The antibody Fv in this series covers a loop-rich surface of an S1 motif domain-containing protein from Cyanobacteriota. There, a run of acidic residues ends in an arginine, with aromatic and aliphatic side chains nearby. All structures and outcomes here are computed predictions, untested by experiment.

Target: MSDLIQEMSDPFWNQVKSTYRLGELIHGKVEHHAPFGIFVDISDERVRGLVQITDFVDRGDMTPEMYPDIGSPIGAVVIGYIEDDRNQIWLSVKPSVLQKALVRLKISATSEQS

Starting design: VH: QVQLVQSGAEVKKPGASVKVSCKASGYTFTRHPMHWVRQAPGQGLEWMGRILPVYGDTKYAPRLQDRVTMTRDTSTSTVYMELSSLRSEDTAVYYCARPRNQNLQGSGSLAYWGQGTTVTVSS VL: DVVMTQSPLSLPVTLGQPASISCKSSQSLVDKYGNRLLNWFQQRPGQSPRRLILKVSKRSSGVPDRFSGSGSGTDFTLKISRVEAEDVGVYYCMQTLETPLTFGQGTRLEIK

Predicted starting complex, target first:
């Protein structure tokens, strides 16, 4: 019990999480390449998107030479938040994760007027 | 449940090397950096470096970079810290520690700590 | 490297009285989003360090509310409103703005 560390509720992060919900597909532009992944500009001065190198492919290896070009549009799924450091939203472009998000969007769109 | 379990105490002579292990459980090993921090008797904490287990990428404190090597074994979820050319001033408790959130940048506050491994360097 | 300087290094306190520990950084710990990347750790005798405070003022879960943190971009304070016997130990500030990660020298809190 005492070995677990939990962070206090943070009004800033509560607002960010309500804007960018887990499992949601969001759109941005590739901003920067780094050895550990890519930063994504999501048109929000409060936060930066990050696709970590482990979140590009379901199988096999990803290398920085395979990153999409800086400035390219990118759709990515919110899979978490990096709250204990910089203001970063953790994103995925894994095909399996994208597929689930797209199916969710189609189901939501068809049932919205019901 | 995050757990970091380190190898047992070591006694070494000057000039030797020591390799300390830290076995991780309760989380996805390759999604979090692992840091090493040491503490000489009666002294403060000194950051030694960190490893990103996904590809084995390392960053070392400049004071130690010529003597420290960090490696990992993803099949056993274990990181290793090896310190060579040991001196008496390397006598310390060595800790592995990990940030709470997934952060392959290798930064972040050290939320989880191993139990520590005492390394004694004496003639 | 970012140098972290703590004062006092030794802090004898009477049970039930407040305690205050200062930490100064050689450069601003504020990132471009306004995060102040300073944390506090407690190390009780014979134990591993334990994170108390994240980003200046955010208490970790299970940390009593008698612990609080405040600060600017370079000057930081950890306060204990009423010291209890279990608070004996060494307190460290640590910055995470850049590598190498650096700690203050530690402040040893003792009961008079």
């Amino acid at each position: 019990m005492s070995d677990l560390i939990q962070e206090m509720s943070d009004p800033f992060w509560n607002q960010v999480k309500s804007t960018y919900r887990l499992g949601e597909l969001i759109h941005g532009k590739v901003e920067h390449h780094a050895p550990f992944g890519i930063f994504v500009d999501i048109s929000d001065e409060r936060v930066r998107g990050l696709v970590q190198i482990t979140d590009f492919v379901d199988r096999g290896d990803m290398t920085p030479e395979m990153y999409p070009d800086i400035g390219s549009p990118i759709g990515a799924v919110v899979i978490g938040y990096i709250e204990d450091d910089r203001n970063q939203i953790w994103l995925s472009v894994k095909p399996s994760v994208l597929q689930k998000a797209l199916v969710r969007l189609k189901i939501s769109a068809t049932s919205e007027q019901s | 449940q995050v757990q970091l379990v380190q190898s047992g105490a070591e006694v070494k002579k000057p000039g030797a090397s020591v390799k300390v292990s830290c076995k991780a459980s309760g989380y996805t090993f390759t999604r979090h950096p692992m840091h090493w921090v040491r503490q000489a008797p009666g002294q403060g904490l000194e950051w030694m470096g960190r490893i990103l287990p996904v590809y084995g990428d390392t960053k070392y404190a400049p004071r130690l970079q010529d003597r420290v090597t960090m490696t990992r074994d993803t099949s056993t979820s274990t990181v290793y810290m090896e310190l060579s050319s040991l001196r008496s001033e390397d006598t310390a408790v060595y800790y592995c520690a990990r940030p709470r959130n997934q952060n392959l940048q290798g930064s972040g506050s050290l939320a989880y700590w191993g139990q520590g491994t005492t390394v004694t360097v004496s003639s | 490297d970012v140098v972290m300087t703590q004062s006092p290094l030794s802090l004898p306190v009477t049970l039930g009285q407040p305690a205050s520990i200062s930490c100064k950084s050689s450069q601003s710990l504020v990132d471009k989003y306004g995060n102040r990347l300073l944390n506090w750790f407690q190390q009780r005798p014979g134990q591993s360090p334990r994170r108390l405070i994240l980003k200046v003022s955010k208490r970790s879960s299970g940390v009593p509310d008698r612990f609080s943190g405040s600060g600017s971009g370079t000057d930081f304070t950890l306060k204990i409103s009423r010291v209890e016997a279990e608070d004996v130990g060494v307190y460290y500030c640590m910055q995470t703005l850049e590598t190498p990660l650096t700690f203050g020298q530690g402040t040893r809190l003792e009961i008079k």

Binder residues are marked HC (heavy chain) or LC (light chain), and unmarked residues belong to the target. Numbering is sequential along each chain. Each candidate is made from, and compared with, the best design so far, called the template.

## Candidate 1: LC L97E

Problem: What happens when a leucine in CDR-L3 becomes glutamate?

Solution: The modelled interaction gets stronger, and LC L97E enters the template. Both residues hydrogen-bond to R86 through their backbone, so the benefit may come from placing a negative charge near that arginine. Elsewhere, LC K58 gains a salt bridge with E83, and LC K32 no longer sits near the similarly charged R48.

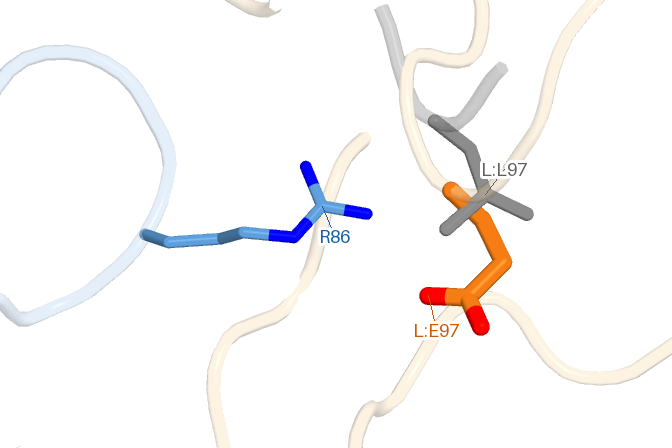
LC L97E beside R86, with the old side chain gray, the new one orange and the target blue. In every panel, a dashed line is a polar contact in that particular model; the text counts only contacts that most of the models share.

## Candidate 2: LC S61N

Problem: Does an amide in place of this CDR-L2 hydroxyl matter?

Solution: The modelled interaction stays about the same, so the template keeps serine. Where serine only grazes E7, asparagine hydrogen-bonds to Q6. However, LC Y33 loses its packing against R46 and V47, and the changes may cancel.

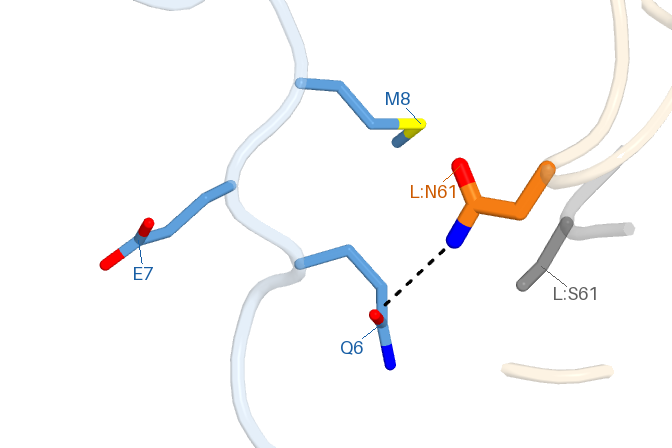
LC S61N with target Q6, E7 and M8.

## Candidate 3: LC S61R

Problem: What about a long, positive arginine at the same position?

Solution: Again the modelled interaction is essentially unchanged, and serine stays. A glancing contact with E7 becomes one with Q6, suggesting that this position lies at the fringe of the interface.

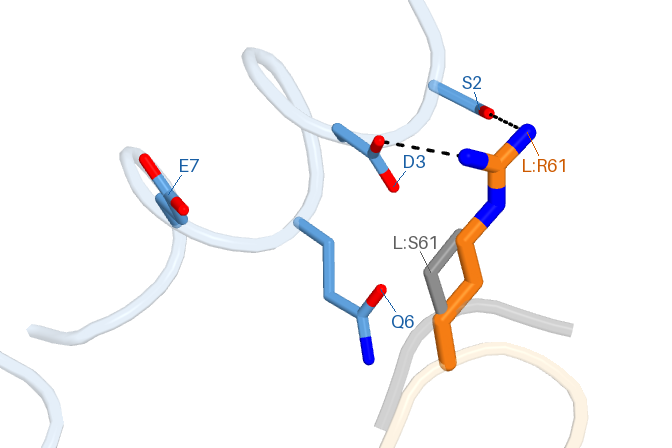
LC S61R with target S2, D3, Q6 and E7.

## Candidate 4: HC N101E

Problem: How does glutamate fare in place of a neutral asparagine in CDR-H3?

Solution: It makes the modelled interaction much stronger and is carried forward. Asparagine rests against D84 and hydrogen-bonds to its backbone. Glutamate lies along I82, E83 and D84 and bonds to the backbone of both acids, while HC R100 gains a salt bridge with D84. Carboxylates accept hydrogen bonds well from backbone NH groups, and these gains appear to outweigh the repulsion between neighbouring acids.

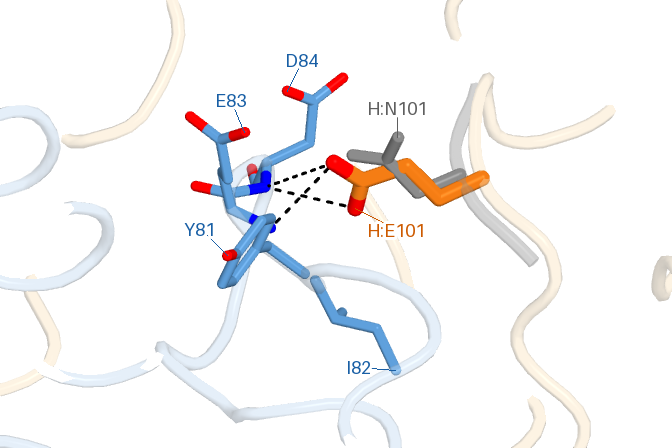
HC N101E with target Y81, I82, E83 and D84.

## Candidate 5: HC G108Y

Problem: What follows when a CDR-H3 glycine becomes tyrosine?

Solution: The modelled interaction gets much weaker, and glycine stays. Glycine brushes D85, and the large ring only brushes D85 and R86. The binder shifts on the target, losing the LC K58 salt bridge with E83 and the contact of HC Q105 with L50. The loop may need glycine's small size or backbone freedom.

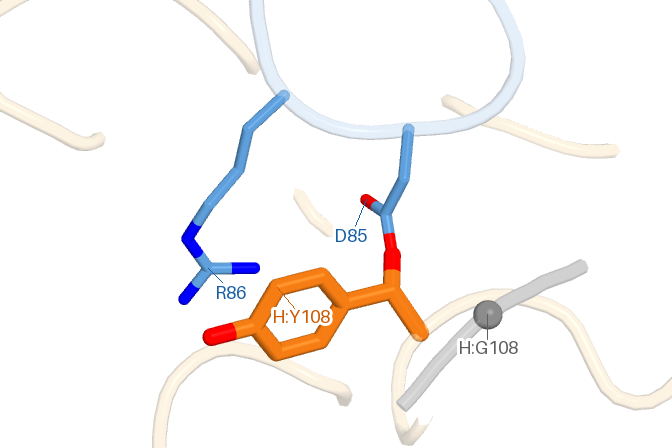
HC G108Y with target D85 and R86.

## Candidate 6: HC E101D

Problem: What does shortening the CDR-H3 glutamate by one carbon do?

Solution: The modelled interaction holds about level, and the template keeps glutamate. Aspartate no longer packs against E83 and D84, but it retains both hydrogen bonds to their backbone and the contact with I82. The carboxylate seems to matter more than its reach.

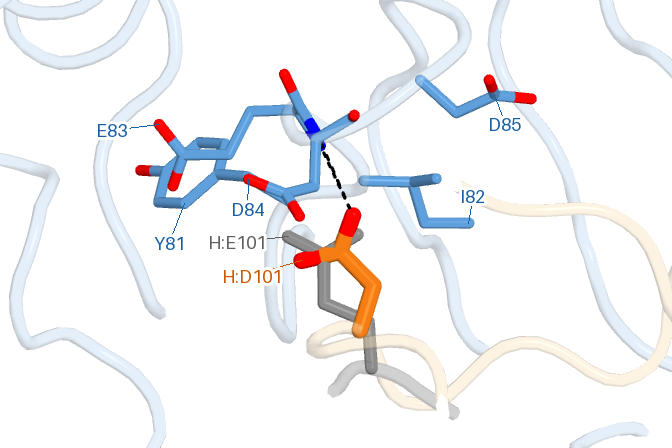
HC E101D with the target stretch from Y81 to D85.

## Candidate 7: LC T96D

Problem: How does CDR-L3 respond when a threonine becomes aspartate?

Solution: A much weaker modelled interaction results, so threonine remains. It lightly touches D85 and R86, whereas the variant cannot be placed reliably on the target. Repulsion from D85 is plausible, but there are no dependable new contacts to confirm it.

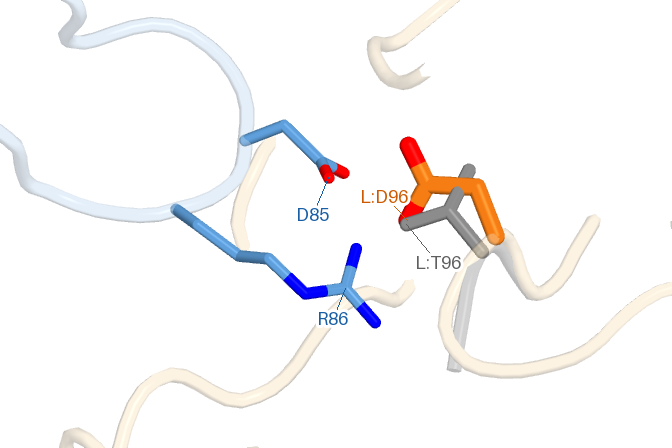
LC T96D laid onto the template's pose, with target D85 and R86.

## Candidate 8: HC E101R

Problem: What if arginine reverses the charge at this CDR-H3 position?

Solution: The modelled interaction weakens sharply, and the mutation is dropped. Arginine forms a salt bridge with E7 but gives up glutamate's hold on I82, E83 and D84. The salt bridges from HC R100 to D84 and LC K58 to E83 also go, apparently costing more than the new pairing returns.

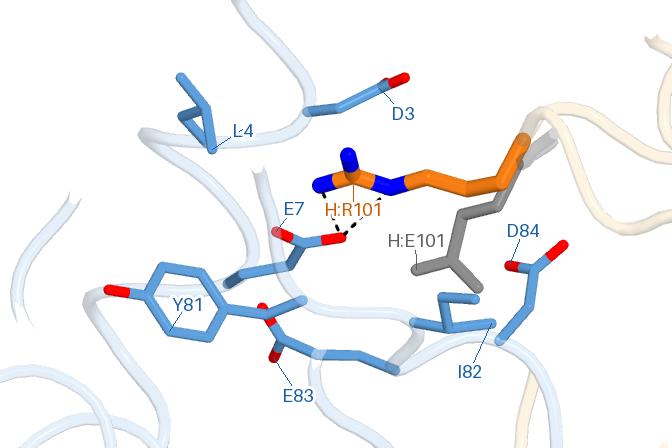
HC E101R with target residues including E7, I82, E83 and D84.

## Candidate 9: HC L52I

Problem: Does exchanging a CDR-H2 leucine for its isomer change anything?

Solution: The modelled interaction grows stronger, and HC L52I joins the template. Neither residue touches the target consistently, although HC N103 now settles against I82. The contacts do not really explain the gain, which may reflect an indirect effect on loop shape.

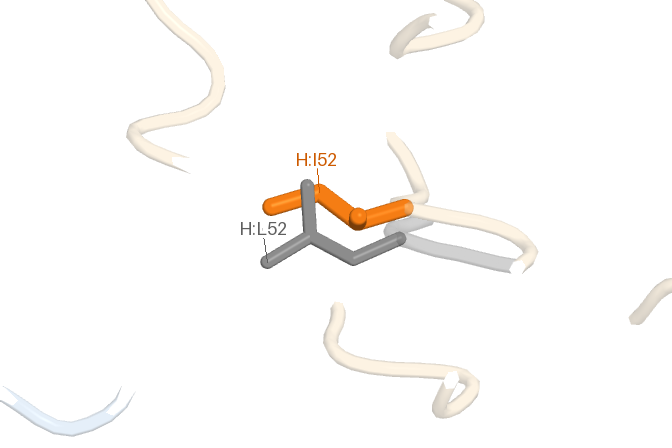
HC L52I, with no target residue close enough to be drawn.

## Candidate 10: HC G108T

Problem: How does threonine, smaller than tyrosine, do in place of the CDR-H3 glycine?

Solution: It leaves the modelled interaction weaker, so glycine is retained. Threonine turns a faint contact with D85 into backbone and side-chain hydrogen bonds. Meanwhile, LC K55 loses its bond to the D85 backbone, and LC E97 its bond to R86. As with tyrosine, a side chain here seems to disturb the surrounding contacts.

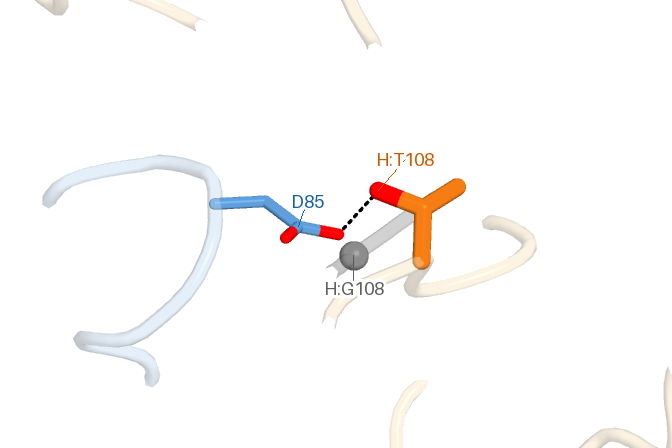
HC G108T with target D85.

## Candidate 11: HC R31Y

Problem: What comes of trading a CDR-H1 arginine for tyrosine?

Solution: The modelled interaction becomes far weaker, and arginine stays. Tyrosine leans on T54 and removes a positive charge from beside K94, which looks helpful, but HC N103 loses contact with I82. These changes hardly explain so large a drop. Arginine pairs with D55 in the starting design, so attraction to that acid may matter.

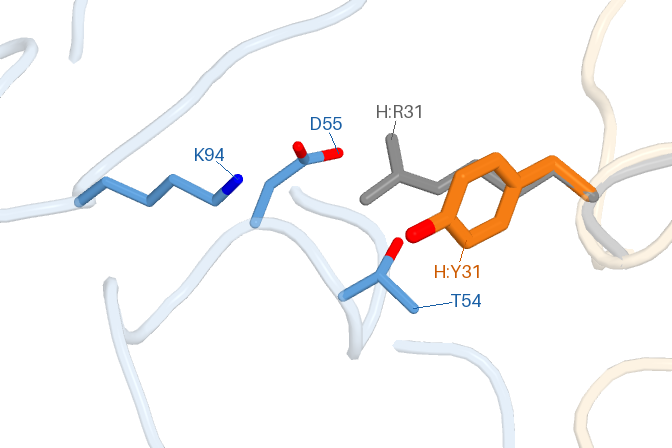
HC R31Y with target T54, D55 and K94.

## Candidate 12: HC N103Y

Problem: What does an aromatic ring do in place of this CDR-H3 asparagine?

Solution: There is little change in the modelled interaction, and the template stands. Asparagine contacts I82, while tyrosine also reaches L50 and hydrogen-bonds to Q88. HC Q105 loses its own contacts with L50 and Q88, so tyrosine appears simply to take over a neighbour's role.

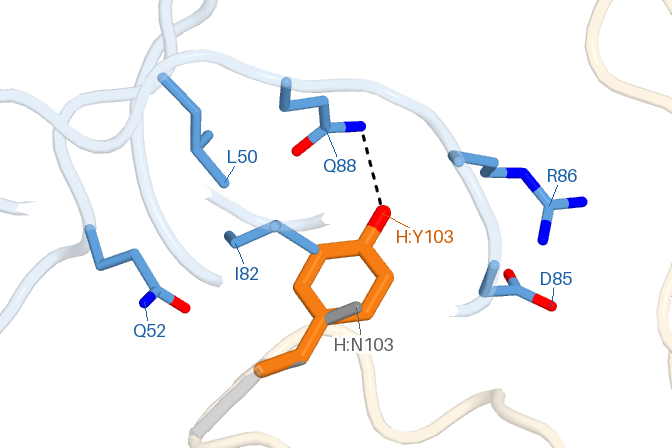
HC N103Y with target residues including L50, I82 and Q88.

## Candidate 13: HC E101K

Problem: How does lysine compare with glutamate at this CDR-H3 position?

Solution: With lysine the modelled interaction is much weaker, so glutamate is kept. Lysine forms a salt bridge with E83 and touches D84, but the hydrogen bonds to their backbone disappear, as does the HC R100 salt bridge with D84. Both acids tried here support that network and neither base does, suggesting that it counts for more than simple charge matching.

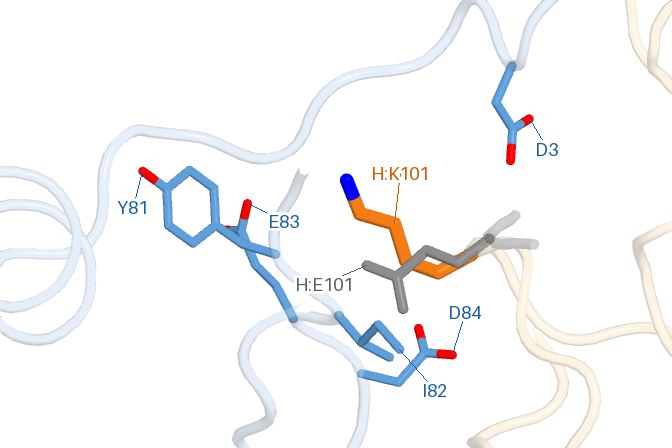
HC E101K with target D3, Y81, I82, E83 and D84.

## Candidate 14: LC K55N

Problem: What happens when a CDR-L2 lysine becomes a shorter, neutral asparagine?

Solution: The modelled interaction gets far weaker, and lysine remains. It lies against D84 and hydrogen-bonds to N87 and the backbone of E83 and D85. The variant has no trustworthy placement, but asparagine probably lacks the reach and charge to do the same.

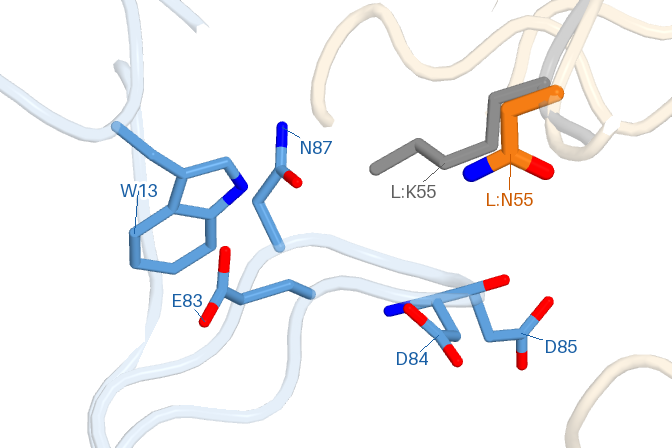
LC K55N laid onto the template's pose, with target W13, E83, D84, D85 and N87.

## Candidate 15: HC Y55N

Problem: How does a small amide fare in place of a CDR-H2 tyrosine?

Solution: The modelled interaction strengthens, and HC Y55N is kept. Tyrosine's packing against I53 gives way to a hydrogen bond with the P35 backbone. HC I52 now meets F36 and HC D57 meets P35, although CDR-H3 loses some packing against L50 and T54. The smaller residue may let CDR-H2 settle closer to this target loop.

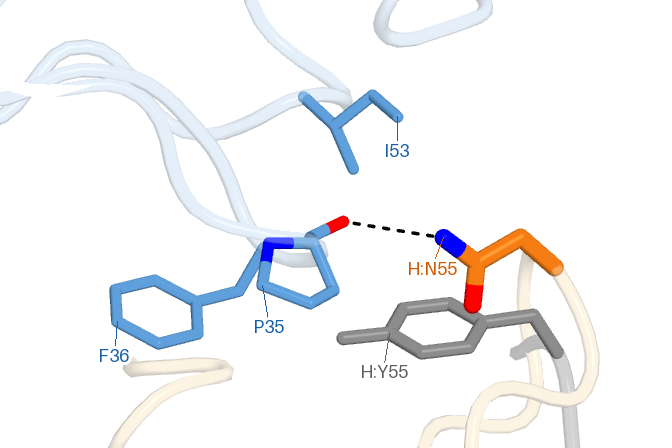
HC Y55N with target P35, F36 and I53.

## What this target wants

The best design of the series is LC L97E + HC N101E + HC L52I + HC Y55N, whose modelled interaction is much stronger than that of the start.

Final design: VH: QVQLVQSGAEVKKPGASVKVSCKASGYTFTRHPMHWVRQAPGQGLEWMGRIIPVNGDTKYAPRLQDRVTMTRDTSTSTVYMELSSLRSEDTAVYYCARPREQNLQGSGSLAYWGQGTTVTVSS VL: DVVMTQSPLSLPVTLGQPASISCKSSQSLVDKYGNRLLNWFQQRPGQSPRRLILKVSKRSSGVPDRFSGSGSGTDFTLKISRVEAEDVGVYYCMQTEETPLTFGQGTRLEIK

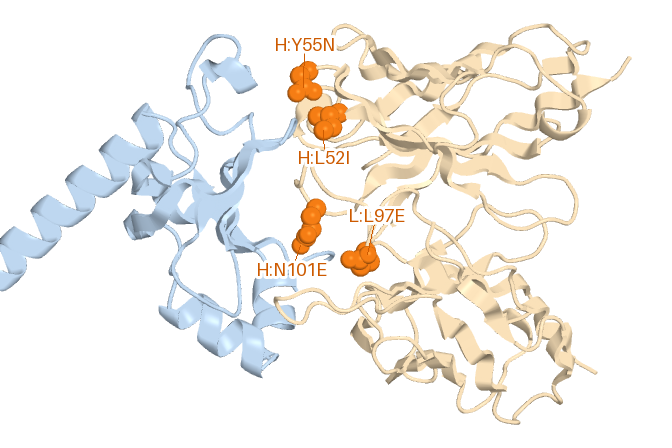
The whole final complex, with the target pale blue, the binder pale orange and side chains that differ from the start as orange spheres.

The predictions favor a binder that grips the stretch from I82 to N87 by its backbone as well as its side chains. That calls for glutamate or aspartate at HC 101 and lysine at LC 55, with HC R100 pairing with D84 and a glutamate at LC 97 near R86. Beside them, HC Q102, HC L104 and HC Q105 cover W90, Q52 and F36, respectively. The predictions also favor arginine at HC 31 near D55, and isoleucine at HC 52 with asparagine at HC 55 against P35 and F36.

The mutations tried at LC 61 and HC 103 make little predicted difference. The models argue against a positive residue at HC 101, added bulk at HC G108, aspartate at LC 96, tyrosine at HC 31 and asparagine at LC 55. On this surface, a new salt bridge or hydrogen bond has to be weighed against the contacts it displaces.